Mutating a minibinder against R-spondin-2

The target is R-spondin-2: EVVPHNCTLVSVSVGWLDYCSSCVRCSGDNGCSTCQKKLFLLIWREGIRQYGACVHSCPPGYFGVRGQEVNRCTKCKTSYCETCFSKDFCMRCKEGFYLFKGKCLISCPEGTAPDQQQRECFEEWGVSLWSEWSRCSRKRQTCGYKWGTESRTRQVMKAPVEEKLPCPVLTESRKCRMKKRCPG

The starting binder is a 68-residue miniprotein: RRRERERQYRDLYEYFREQMERLREMAREVGGDEEGLEEIRREVERNKRQKKDVVEFLDEKEKEERRQ

Nothing here is measured in a lab: every structure and every outcome is a computed prediction.

Trial 1 changes the binder's phenylalanine 16 to tyrosine, glutamate 18 to lysine, glutamine 50 to valine and phenylalanine 57 to threonine. Together these mutations probably impair binding relative to the parent, meaning the best design so far, here the starting one. In the parent, Phe16 and Gln50 lie against the target's Met91, with Gln50 also hydrogen bonding to its backbone. The binder's Glu18 pairs with target Arg66, and Phe57 rests on target Asp88 and Phe89. The variant cannot be placed reliably. A lysine facing an arginine and the loss of an aromatic ring are both plausible costs, but we cannot separate them.

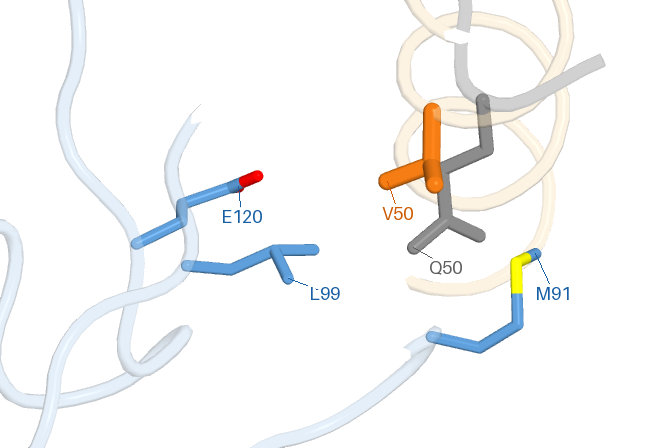
Glutamine 50 to valine near target Met91, Leu99 and Glu120, with the old side chain gray, the new one orange and the target's residues blue. Only one of the repeated predictions is pictured each time, with dashes for its possible hydrogen bonds; the discussion ignores those that don't recur across predictions.

Trial 2 changes glutamate 43 to histidine and arginine 46 to asparagine, both on the binder's second helix. Computationally, this variant binds less well than the parent. Glu43 only grazes the target's Gln118, while Arg46 has a mixed environment, forming a salt bridge with target Glu120 but sitting close to the like charge of target Arg92. Asparagine would relieve that repulsion while giving up the bridge and much of the reach, though no dependable pose emerges to confirm this.

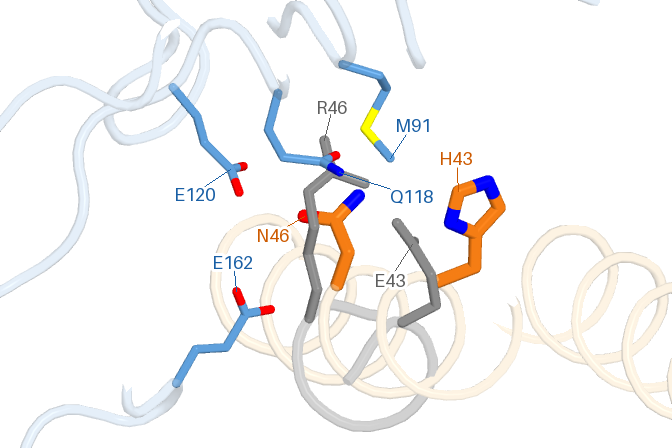
Arginine 46 to asparagine and glutamate 43 to histidine, with target Met91, Gln118, Glu120 and Glu162.

Trial 3 changes leucine 12 to asparagine, on the first helix, and the predicted verdict is a loss. Both side chains lie against Phe85, on a strand of the target. Since the contact survives, its quality is the likely problem: a polar amide makes a poorer partner for an aromatic ring than a branched hydrocarbon does.

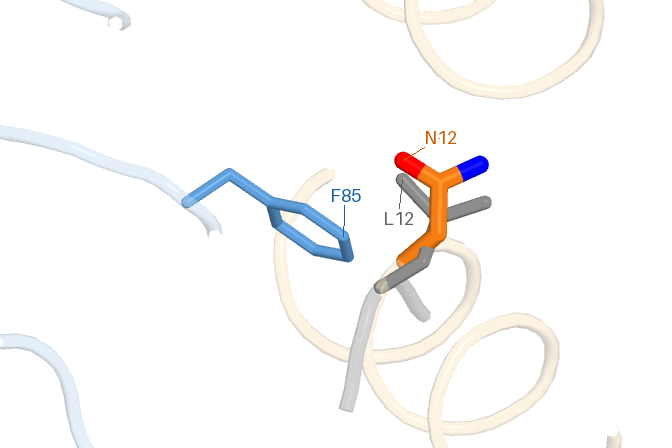
Leucine 12 to asparagine beside target Phe85.

Trial 4 changes arginine 46 and glutamine 50 both to methionine. Computed against the parent, the outcome is strongly negative for binding. Methionine can replace neither the salt bridge from Arg46 to target Glu120 nor the hydrogen bond from Gln50 to the backbone of target Met91. The variant's position on the target is uncertain, so I cannot say whether the lost bonds or the fit of the new side chains matters more.

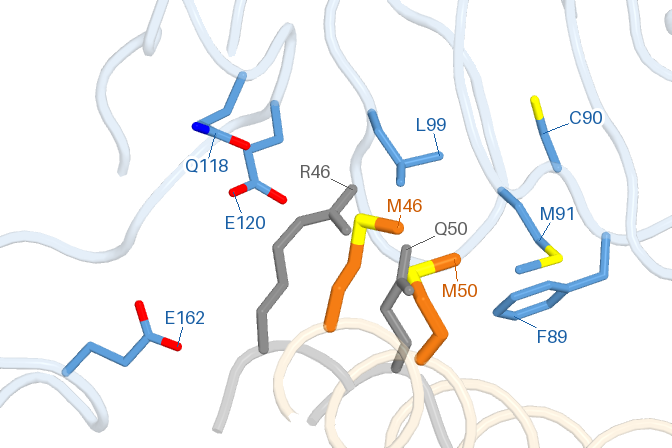
Glutamine 50 and arginine 46 to methionine, among target residues including Phe89, Met91, Leu99 and Glu120.

Trial 5 changes leucine 58 to arginine. In the modelled complex, the variant binds less favorably than the parent. Leu58, on the second helix, only brushes the target's Phe85, and the arginine variant has no reliable pose. So light a contact hardly explains the result, although a charge may be unwelcome at the edge of this hydrophobic patch.

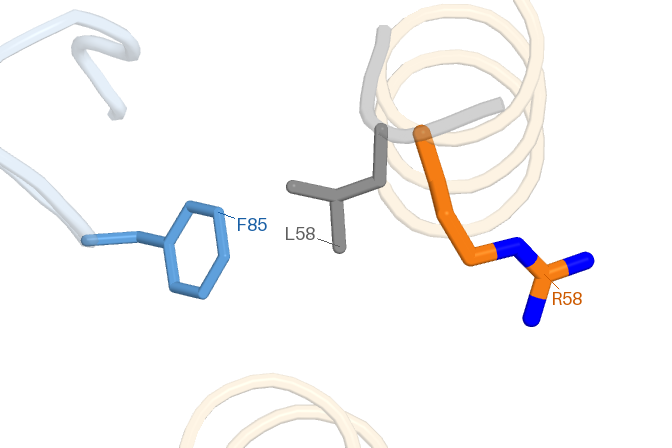
Leucine 58 to arginine near target Phe85.

Trial 6 changes arginine 7 to glutamine, glutamate 14 to leucine, glutamate 18 to arginine and glutamate 56 to glutamine. The set probably makes no difference to binding. Gln7 settles against the target's Arg66, which Arg7 only skimmed. Meanwhile Leu14 loses the faint touch that glutamate had on Arg66, and Arg18 gives up the salt bridge to it, just reaching target Ser57 instead. Position 56 stays at the fringe of target Lys101. Gains and losses may cancel, or none may matter much. The parent is kept.

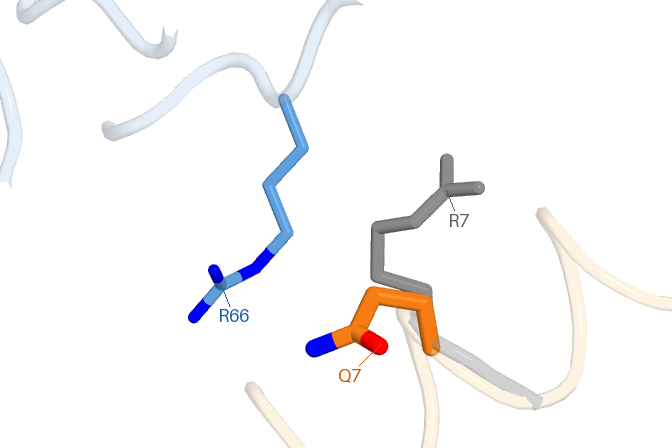
Arginine 7 to glutamine beside target Arg66, with the old binder laid onto the new pose.

Trial 7 changes arginine 7 to glutamine and glutamine 50 to valine. Computationally, this binder compares favorably with the parent, and it takes the parent's place. Gln7 again lies against the target's Arg66, with no like charge to oppose it. Val50 gives up the backbone hydrogen bond but stays against target Met91, a thioether side chain that suits a small hydrophobic partner. The neighbors adjust too: the binder's Glu43 now forms a salt bridge with target Arg92, while Arg46 lies along Arg92 and takes over hydrogen bonding to the Met91 backbone. Both mutations have appeared before, in different company and without an overall gain, so the credit belongs to the pair.

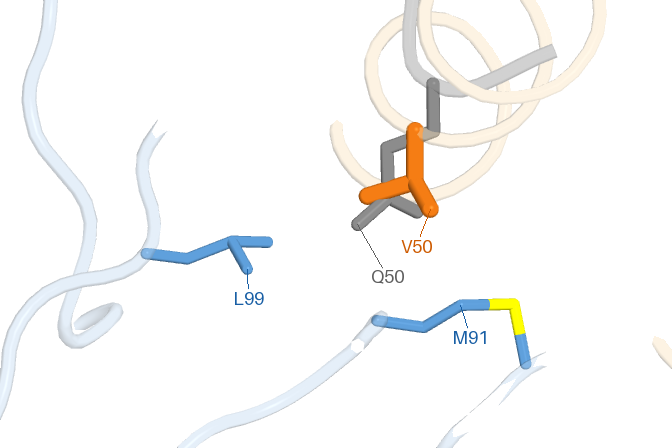
Glutamine 50 to valine, with target Met91 and Leu99.

Trial 8 changes glutamate 14 to methionine and glutamate 43 to phenylalanine, and the predicted verdict is a large loss. Met14 finds no lasting partner, though Glu14 had only a marginal one in the target's Arg66. Phe43 abandons the salt bridge to target Arg92 and merely grazes Gln118. The binder's Arg46 also comes away from Arg92, and a new contact between its Asp53 and target Lys101 does not appear to compensate. I suspect the lost bridge most, but it is not tested alone.

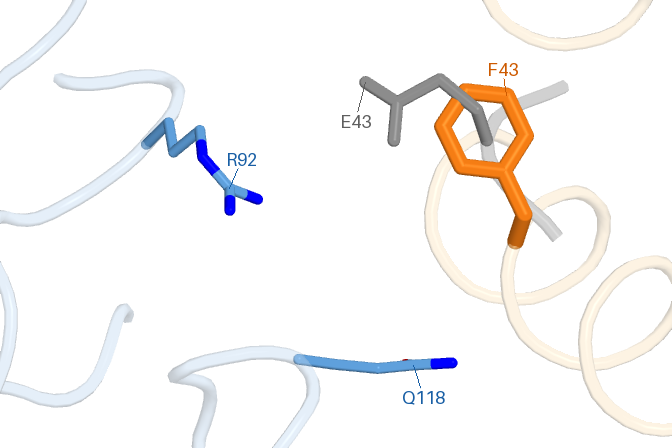
Glutamate 43 to phenylalanine, with target Arg92 and Gln118.

Trial 9 changes phenylalanine 57 to leucine. Computed against the parent, the outcome is negative for binding. Leucine keeps the contact with the target's Phe89 and adds one with Lys101, but the surroundings shift. The binder's Asp53 leaves Phe89, Glu56 loses its salt bridge to Lys101, and Leu58 moves from target Phe85 to Phe89 as Asp11 comes onto Phe85. A flat ring at 57 may seat this end of the helix better than a branched chain.

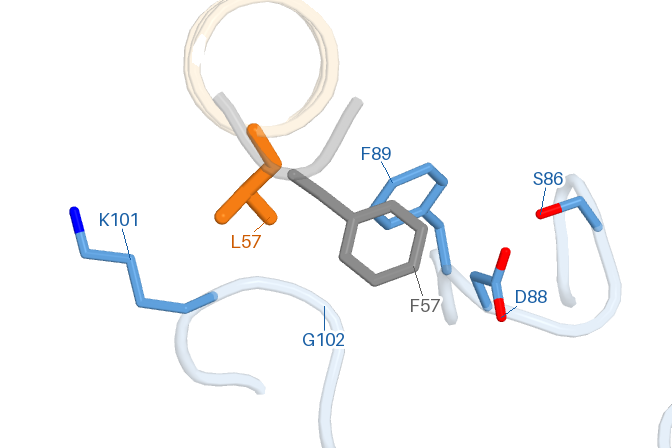
Phenylalanine 57 to leucine, among target residues including Asp88, Phe89 and Lys101.

Trial 10 changes arginine 46 to phenylalanine. In the modelled complex, the variant binds more favorably, and it becomes the parent. Arg46 donates a hydrogen bond to the backbone of target Met91, but at the price of lying against another positive charge, target Arg92. Phenylalanine removes that conflict and spreads across the target's Arg92, Leu99, Gln118 and Glu120. The leucine and the aliphatic stems of the polar residues presumably form a good bed for a ring. This single mutation comes out ahead despite losing the backbone bond and another hydrogen bond, from the binder's Arg49 to Gln118.

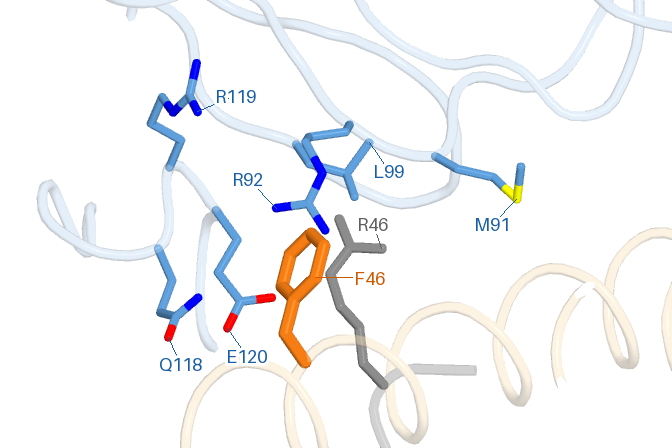
Arginine 46 to phenylalanine, among target residues including Met91, Arg92, Leu99, Gln118 and Glu120.

Trial 11 changes valine 50 to alanine, which probably impairs binding severely. Valine rests on the target's Met91, whereas alanine keeps no steady contact with the target at all. Removing just two methyl groups seems to leave a gap in the middle of the interface.

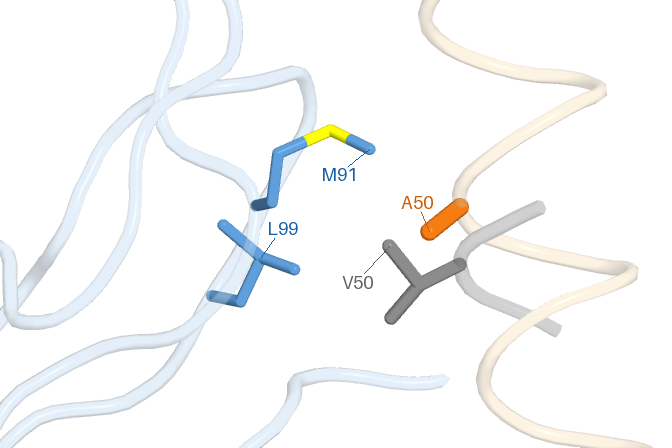
Valine 50 to alanine, with target Met91 and Leu99.

Trial 12 changes glutamine 7 to arginine, tyrosine 15 to arginine, arginine 49 to glutamate and phenylalanine 57 to glutamine. Computationally, this binder fares far worse than the parent. It has no trustworthy pose, so we can only reason from what is removed. The aromatic rings of Tyr15 and Phe57 cover the target's Met91 and Phe89 respectively, Gln7 lies on target Arg66, and Arg49 pairs with target Glu120. Reversing the charge at 49 would ease the repulsion from target Lys164 but set an acid against Glu120 and Glu162. Any of these changes could contribute.

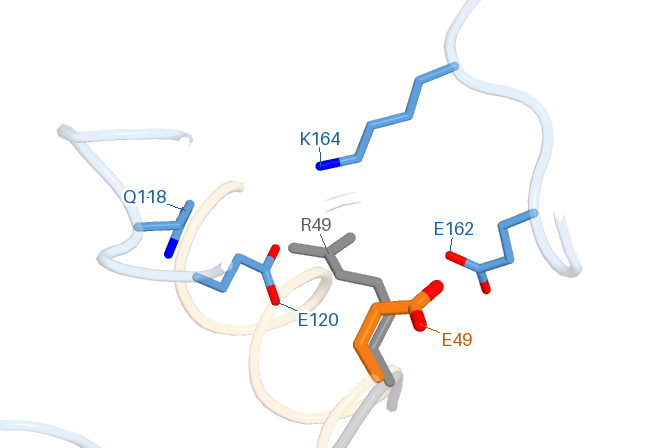
Arginine 49 to glutamate near target Gln118, Glu120, Glu162 and Lys164, with the variant laid onto the parent's pose.

Trial 13 changes glutamine 8 to methionine, aspartate 53 to serine, valine 54 to leucine and phenylalanine 57 to histidine. The predicted verdict is a gain, and the whole set is carried forward. His57 keeps a ring against the target's Phe89 and adds a hydrogen bond to Asp88 in the adjacent loop, something phenylalanine cannot do. Leu54 stays on target Phe85 and Phe89 but no longer meets Met91. Met8, like the glutamine before it, only brushes Phe85, and Ser53 gives up both the salt bridge to target Lys101 and the firm contact with Phe89.

Elsewhere on the binder, Asp11 comes onto Phe85, while Phe16 leaves Met91, Glu56 leaves Lys101 and Leu58 leaves Phe85. The histidine's new bond is an attractive explanation, but no variant isolates it. The salt bridges to Lys101, at least, look dispensable in this combination.

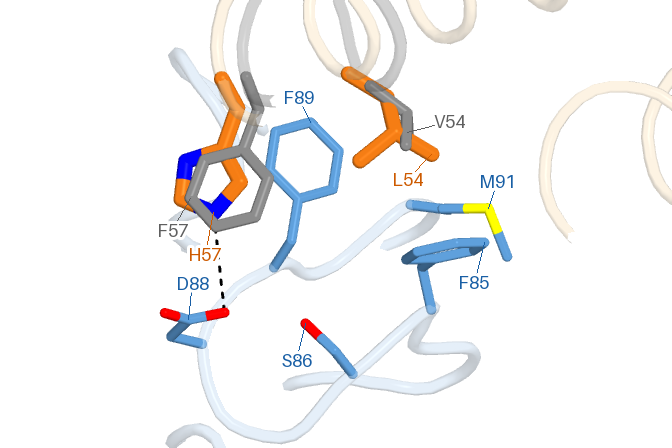
Valine 54 to leucine and phenylalanine 57 to histidine, with target Phe85, Ser86, Asp88, Phe89 and Met91.

Trial 14 changes arginine 42 to leucine, phenylalanine 46 to tyrosine, arginine 49 to asparagine and valine 50 to glutamate. Computed against the parent, the outcome is strongly negative for binding, and no convincing pose is found. The mutations alter the side chain that lies on the target's Gln117, add a hydroxyl to the ring on target Leu99, remove the salt bridge to target Glu120 and put a charge where valine meets target Met91. The last looks especially costly, but the result cannot condemn any one of them, including the conservative tyrosine.

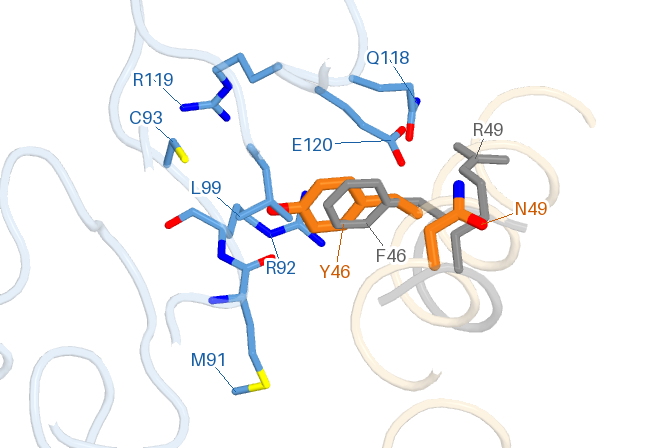
Phenylalanine 46 to tyrosine and arginine 49 to asparagine, near target Arg92, Leu99, Gln118 and Glu120, with the variant laid onto the parent's pose.

Trial 15 changes glutamate 43 to alanine and phenylalanine 46 to leucine. In the modelled complex, the variant binds less favorably than the parent. Ala43 cannot pair with the target's Arg92 and only skims Gln118. Leu46 still reaches target Gln118 and Glu120 but falls short of Arg92 and Leu99, and the binder's Arg42 slips off target Gln117. Both mutations let go of Arg92, which suggests that holding it matters.

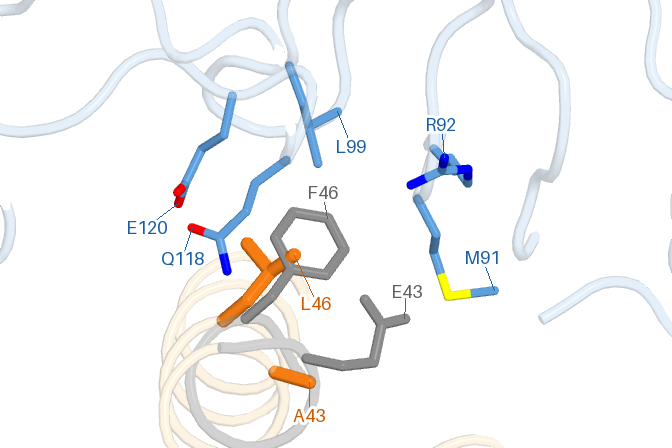
Phenylalanine 46 to leucine and glutamate 43 to alanine, with target Met91, Arg92, Leu99, Gln118 and Glu120.

The best design overall is the one from trial 13, with a confidently modelled interface and predicted binding far better than the start's. It differs from the starting binder by Gln7, Met8, Phe46, Val50, Ser53, Leu54 and His57.

Its sequence is: RRREREQMYRDLYEYFREQMERLREMAREVGGDEEGLEEIRREVEFNKRVKKSLVEHLDEKEKEERRQ

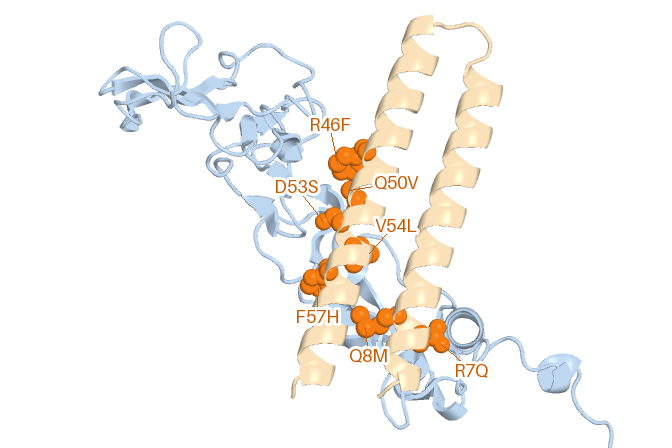
The whole final complex, with the target pale blue, the binder pale orange and the side chains that differ from the start as orange spheres.

For this target, the predictions favor a binder that covers the hydrophobic strand residues Phe85, Phe89 and Met91 and meets the surrounding charges with complementary ones. The clearest preferences, each from a single mutation, are for phenylalanine over arginine at binder position 46, against target Arg92 and Leu99; valine over alanine at 50, against Met91; leucine over asparagine at 12, against Phe85; and a ring over leucine at 57, against Phe89. Histidine at 57 also reaches target Asp88, though it is supported only as part of a group, as are Leu54 and the neutral Gln7. The binder's Tyr15 adds further cover for Met91.

Around that core, the favored design pairs its Asp11 with target Arg66, Glu43 with Arg92, Arg49 with Glu120 and Lys61 with Asp88, and rests Arg42 on Gln117, although none of these positions is tested alone. The predictions argue against shrinking the side chain at 50, putting an amide at 12 or an arginine at 58, giving up the acid at 43, and setting a positive charge against the target's Arg92.